Engineer: The target is a NadR/Ttd14 AAA domain-containing protein from Alphaproteobacteria, possibly just one domain of it.

Target sequence: MIGIAGTHSTGKSTFVAKAAQTLEGRGFSVGQIGDLATKAREAGFPILTDHTYESTLWIIAEGMRQEAEALLTNDVVLVDRPVPDALGYLKAALEVSSREISGERLSELQTIVAARATRYDMLIITELDHAIPLGPERDTNETFRVAAGHHVTAVIEKVRPQAIRMTSKNPDEVAAAAVEEVVRHFSKGGS

Starting binder, a 64-residue minibinder: SLVPDERELLRRFTMMVHRILAAVAAGRAPGGLAGIARKLLAAFDFYDRNHRRLRRARRARERQ

Co-folded model of the target and the binder:
Amino acid sequence: MIGIAGTHSTGKSTFVAKAAQTLEGRGFSVGQIGDLATKAREAGFPILTDHTYESTLWIIAEGMRQEAEALLTNDVVLVDRPVPDALGYLKAALEVSSREISGERLSELQTIVAARATRYDMLIITELDHAIPLGPERDTNETFRVAAGHHVTAVIEKVRPQAIRMTSKNPDEVAAAAVEEVVRHFSKGGS
Amino acid sequence: SLVPDERELLRRFTMMVHRILAAVAAGRAPGGLAGIARKLLAAFDFYDRNHRRLRRARRARERQ
């Protein structure tokens, strides 16, 4: 599995599309996982700035279930917003809304995330760069976007310090590294 | 397309996960919230042990 994490509007969709196209051109079957926040909302959970312990746990568990299903029939699975990303988004939501959850609830999520983080063959973290200037007016969505970037990075640095950083300057190099990780995996595994 | 053994593993695993999710949604986690991580990780350990076997069998079929 290859996961790409980070705040929104940081080039994750472009990366996934390019990596998938290249891998399919190499003859690999490619599964893609994404859009779990929208599915959580459709299931009746609050999301984004209103994320709760329950909504976050739903996103994690459903994400892990979809990853498991996709791995049954695909050579590689690309995960847009892997399990650690969800914990980062919860922390951002709690911060911007001045909410807290119990230490016990937070510890449960950290345990799941730490155990699952090792299951990605590669984990990529996008960095928020300055390519899009912030206007003088502030809105809650931009405050949340920045907080999400900070907390997702902090979570991943803790549970997967070897995660690959993607900036505006290296996306082609990161995509090539992802393709080579898949090629290496199948060369070693004997097809 | 999935073979019968793969469909049955996925069905059982999906049911295990959906029970946990339903309990969380209802606010009634078995053994309280302290047990949720343990239950979820145990379900995935069950899946992973069986998944490696089924992946090996699938690769063997694809070589025939």

Where does it sit?

Analyst: Its two helices lie against a mostly helical site, spanning target Y53 to L72 and R105 to R119. All structures and binding outcomes here are computed, not measured.

Engineer: How does the binder swap Y47->K/R63->S change affinity?

Analyst: It probably lowers it sharply. Binder Y47, in helix 2, rests on target A68 and hydrogen-bonds to its backbone, while R63 has no lasting contact. The variant has no reliable placement. Losing the tyrosine is the likelier cause, though the swaps come together.

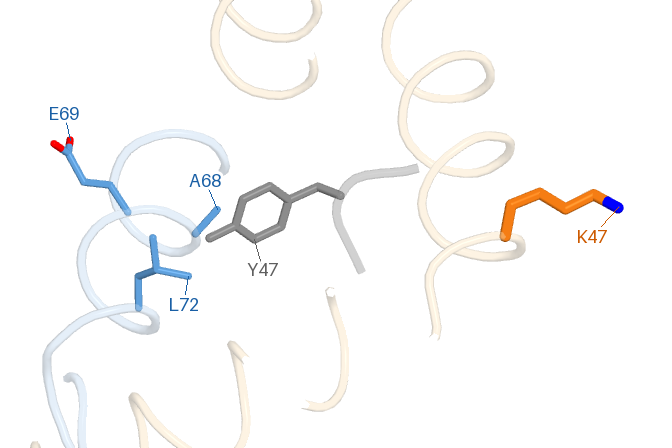
Y47->K overlaid on the earlier pose, with the old side chain gray, the new one orange and target A68, E69 and L72 blue. Throughout, dashed lines are the polar contacts of just the one model drawn; the text counts only contacts that most of the models share.

Engineer: Is L40->E/D48->N likely to make the binder stickier?

Analyst: No, likely far less sticky. In helix 2, L40 sits against target A61 and I112, and D48 forms a salt bridge with target R119. No dependable pose remains. Burying a charge or neutralizing the bridge could each be responsible.

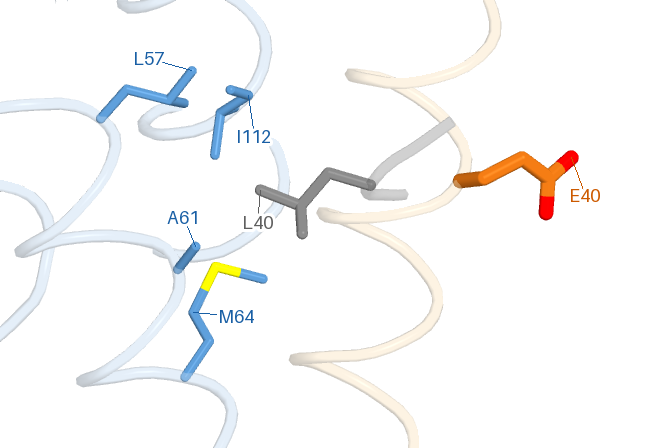
L40->E overlaid on the earlier pose, near target L57, A61, M64 and I112.

Engineer: Does L33->M compromise binding relative to the running best?

Analyst: No, it is predicted to roughly match it, so leucine stays. This loop residue touches target Y53 and R105. Methionine, also nonpolar, keeps only Y53, suggesting that the R105 contact matters little.

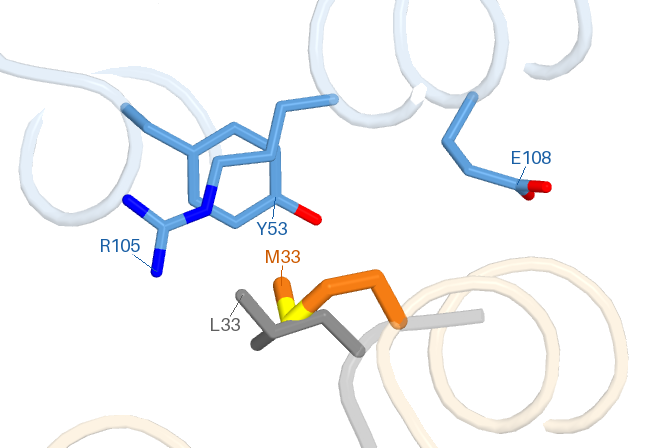
L33->M beside target Y53, R105 and E108.

Engineer: What is the expected effect of V17->A?

Analyst: It is expected to diminish binding greatly. V17, in helix 1, nestles against target A61 and R65, and with alanine the placement becomes uncertain. Removing two methyl groups probably leaves a gap in the middle of the interface.

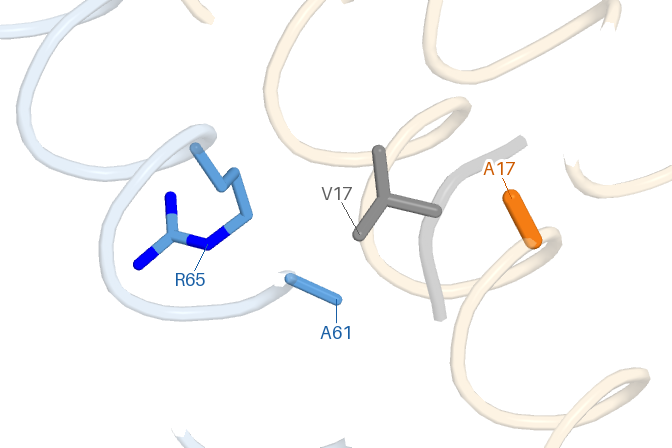
V17->A overlaid on the earlier pose, near target A61 and R65.

Engineer: What's the likely effect of L10->F?

Analyst: Likely a large loss in binding. L10, in helix 1, leans on target E69, and phenylalanine yields no convincing pose. The rigid ring may be too bulky there.

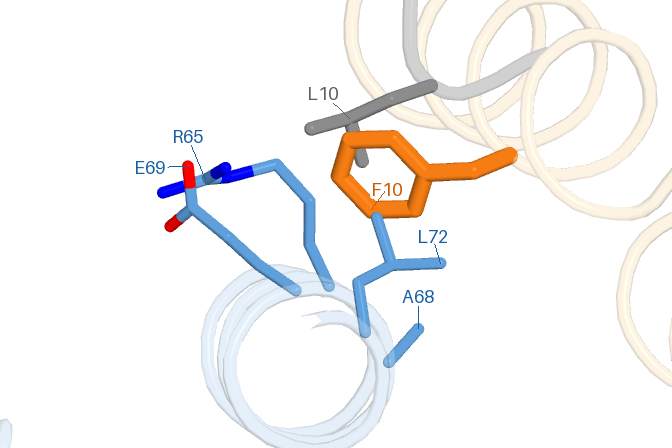
L10->F beside target R65, A68, E69 and L72.

Engineer: How does A37->R/R63->L change affinity?

Analyst: It probably lowers it sharply. A37, in helix 2, fits against target E108, T111 and I112, whereas R63 has no regular partner. The variant doesn't settle into a clear pose. Arginine could in principle pair with E108, but it may lack room.

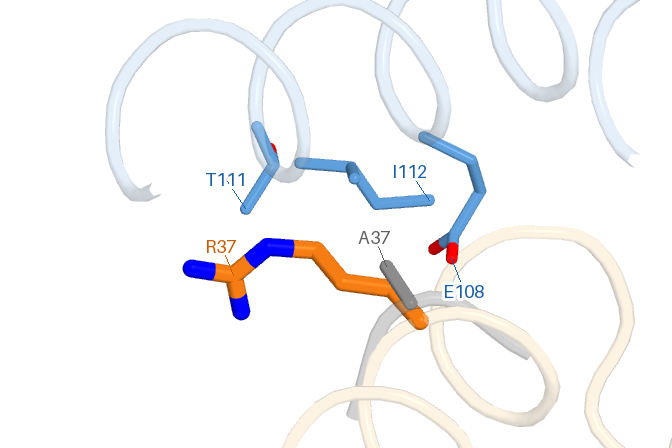
A37->R overlaid on the earlier pose, near target E108, T111 and I112.

Engineer: Is H51->F likely to make it stickier?

Analyst: No, likely far less sticky. H51, in helix 2, lies against target L72. Phenylalanine might seem suited to a leucine neighbor, yet no trustworthy pose emerges. The contacts don't explain why.

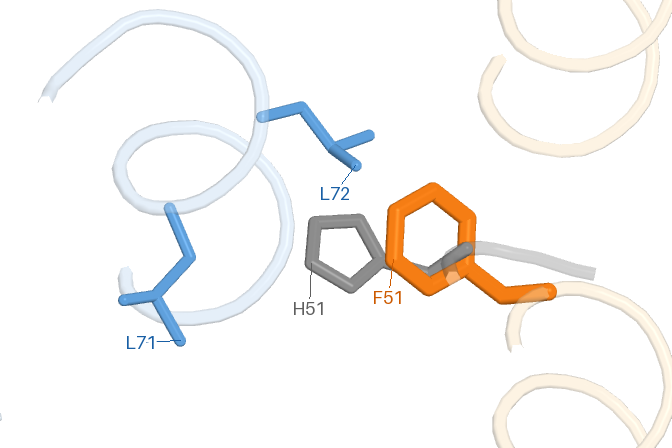
H51->F beside target L71 and L72.

Engineer: Does H18->R compromise binding relative to the running best?

Analyst: No, it's a predicted improvement and becomes the running best. H18, in helix 1, only grazes target E62 and R65. Arginine ends up near the like-charged R65, which hardly explains a gain.

The pose also shifts. Binder L10 gains target A68, F13 trades R65 for M64, and V24 reaches F45, while E6 leaves L72 and A37 leaves I112. The benefit may come from this reseating.

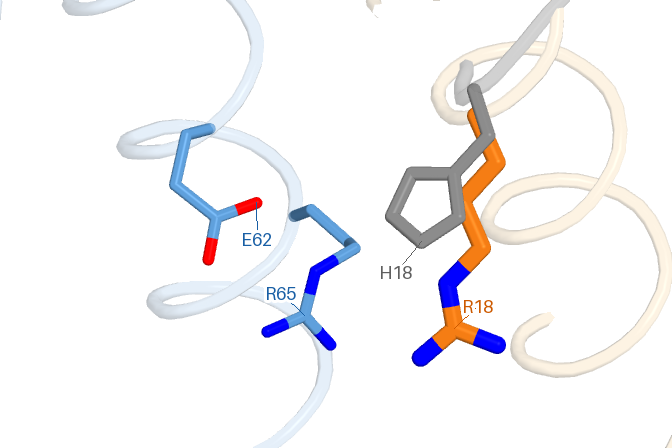
H18->R beside target E62 and R65.

Engineer: What is the expected effect of R7->E/L10->M on that design?

Analyst: It is expected to diminish binding greatly. In helix 1, R7 just brushes target L72, and glutamate loses that touch. M10 keeps leucine's contacts with target A68, E69 and L72. Elsewhere, binder F13 slips from target M64 back to R65, and F44 loses A115. Poorer seating is plausible, but neither swap is isolated.

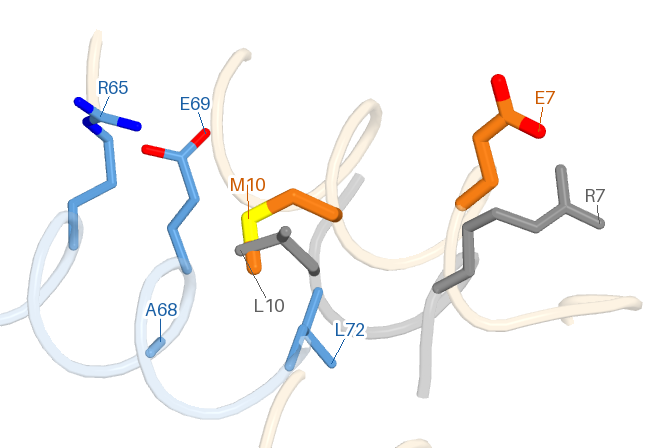
R7->E/L10->M beside target R65, A68, E69 and L72.

Engineer: What's the likely effect of Y47->L/R55->S?

Analyst: Likely a large loss in binding. In helix 2, Y47 rests on target A68 and R55 on target S191, and the variant has no reliable pose. Both designs lacking Y47 fare badly, hinting that its ring matters, though each carries another swap.

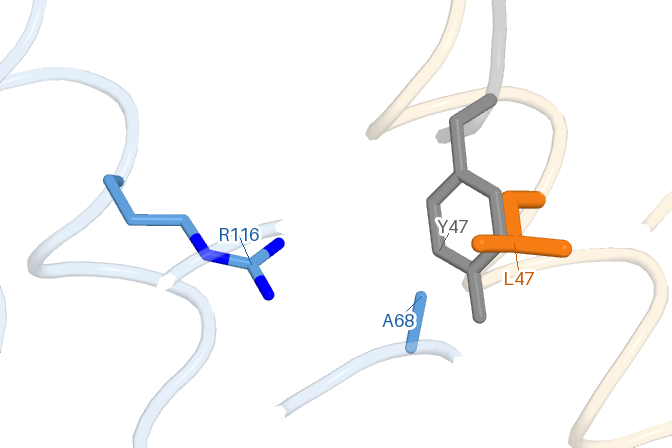
Y47->L beside target A68 and R116.

Engineer: How does F44->Y/H51->R change affinity?

Analyst: It probably raises it, and this design becomes the running best. F44, in helix 2, contacts target A115, R116 and R119. Tyrosine keeps A115 and R116, trades R119 for M64 and hydrogen-bonds to R116. Position 51 stays peripheral, skimming target R119 before and L71 and S191 after.

Binder D48 and R52 also settle against target R119. A ring with a polar tip seems suited to this mixed surface, but the credit belongs to the pair of swaps.

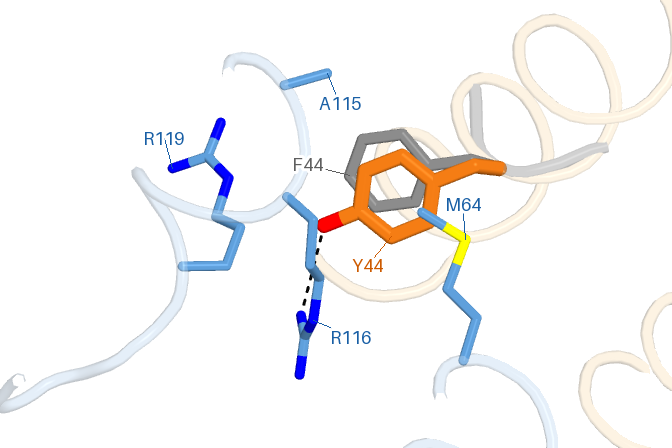
F44->Y beside target M64, A115, R116 and R119.

Engineer: Is R7->F/A25->G likely to make that design stickier?

Analyst: No, likely far less sticky. In helix 1, R7 now lies against target L72 and A25 against target F45. Phenylalanine makes no lasting contact, and glycine scarcely reaches F45. Binder D48 and R52 also stop packing against target R119. Glycine may loosen the helix as well as removing a methyl group.

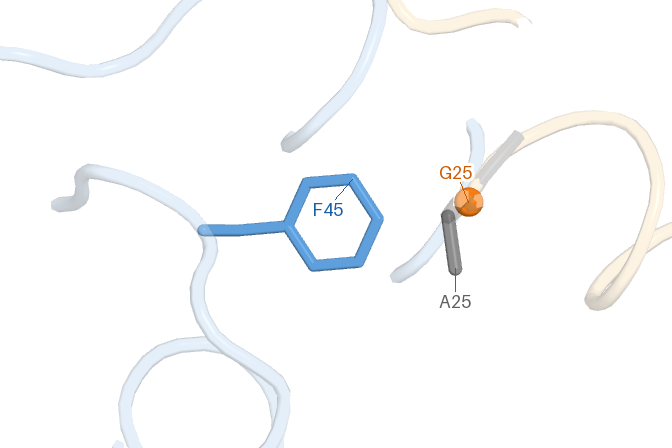
A25->G beside target F45.

Engineer: Does R18->Q/L41->Q compromise binding relative to the running best?

Analyst: Yes, it is predicted to compromise it severely. Q18 rests against target R65 without the charge repulsion. In helix 2, Q41 still meets target I112, but puts a polar amide where leucine offers a nonpolar match. Binder D48 and R52 again lose their packing against target R119.

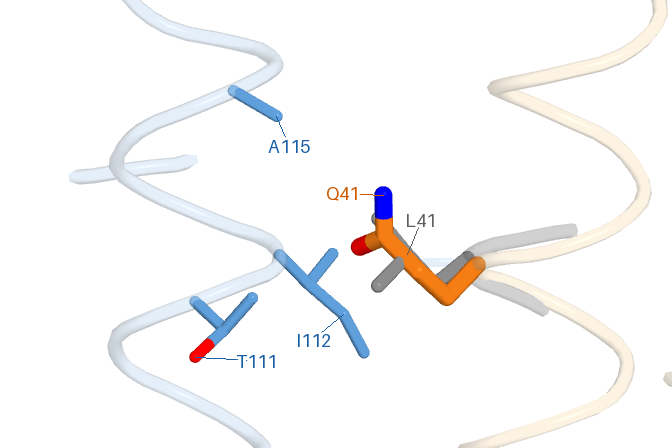
L41->Q beside target T111, I112 and A115.

Engineer: What is the expected effect of L21->A/R51->I?

Analyst: It is expected to diminish binding greatly. L21, in helix 1, spans target W58, A61 and E62, while alanine only grazes W58. I51 gains target L72, but binder L40 loses I112 and Y44 loses A115. The hollow left beside W58 is a plausible cause, though the isoleucine may contribute.

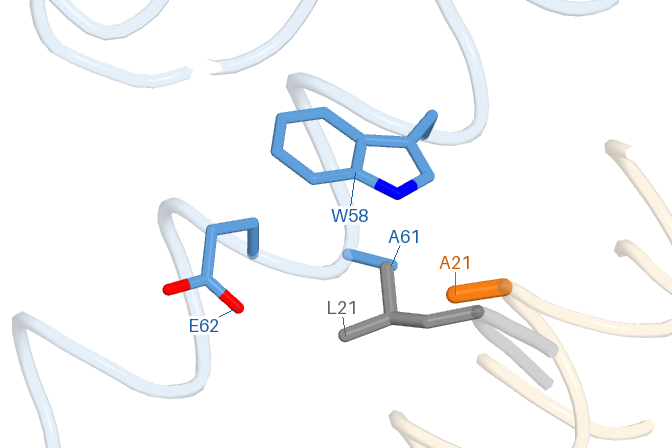
L21->A beside target W58, A61 and E62.

Engineer: What's the likely effect of L41->Q alone?

Analyst: Likely a large loss in binding. With glutamine replacing the leucine against target I112, no dependable pose remains. This swap could by itself account for the loss with R18->Q/L41->Q, and it suggests that I112 needs a nonpolar partner.

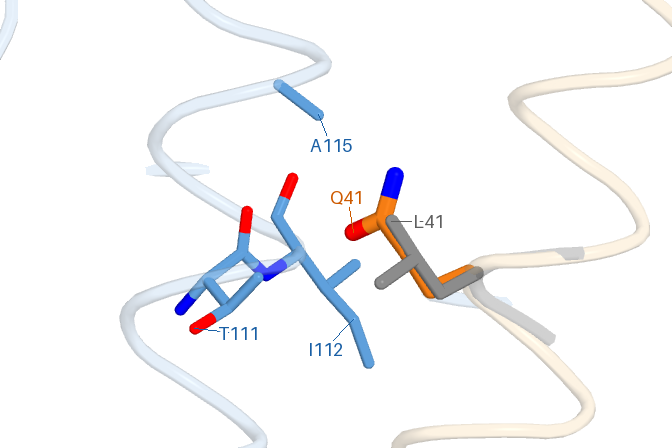
L41->Q overlaid on the earlier pose, near target T111, I112 and A115.

Engineer: How does R18->E/R52->Q change affinity?

Analyst: It probably leaves it about unchanged, so the running best stands. E18 forms no stable pairing with target R65 despite the opposite charge. Q52, in helix 2, still lies against target R119, without arginine's repulsion. Unless the effects cancel, neither positive charge seems essential.

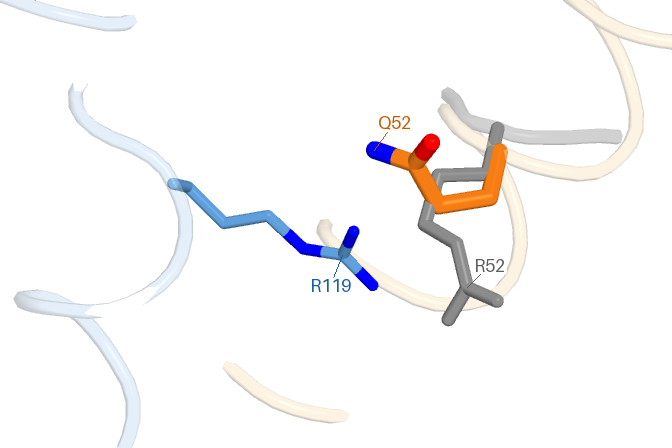
R52->Q beside target R119.

Engineer: Which design is best overall?

Analyst: The one carrying H18->R/F44->Y/H51->R. It is predicted to bind far better than the start, with a confidently modelled interface.

Final sequence: SLVPDERELLRRFTMMVRRILAAVAAGRAPGGLAGIARKLLAAYDFYDRNRRRLRRARRARERQ

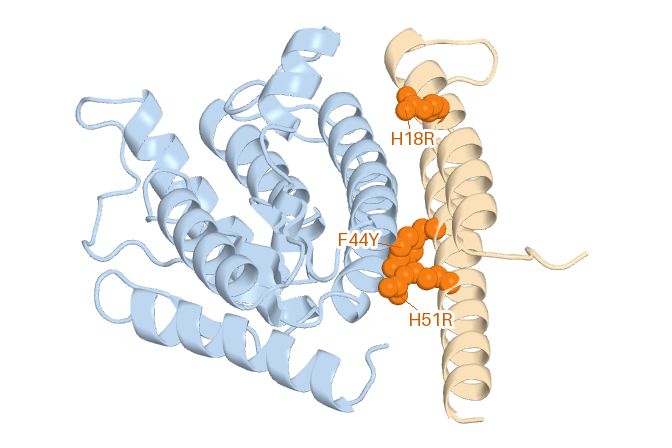
The final complex, with the target pale blue, the binder pale orange and the side chains that differ from the start as orange spheres.

Engineer: What does this target want from a binder?

Analyst: The predictions favor a closely fitted nonpolar core. The clearest evidence is for binder V17 against target A61 and R65, L10 by A68, E69 and L72, and L41 against I112. Paired swaps also suggest keeping L21 on target W58, L40 on A61 and I112, Y47 on A68, and small alanines at 25 and 37.

Around that core, they favor binder Y44 hydrogen-bonding to target R116, together with arginine at 51, and D48 bridging to target R119. Arginine at 18 improves on histidine, though positions 18, 33 and 52 show some tolerance.

They disfavor shrinking core side chains, making them polar, or placing phenylalanine at 10 or 51.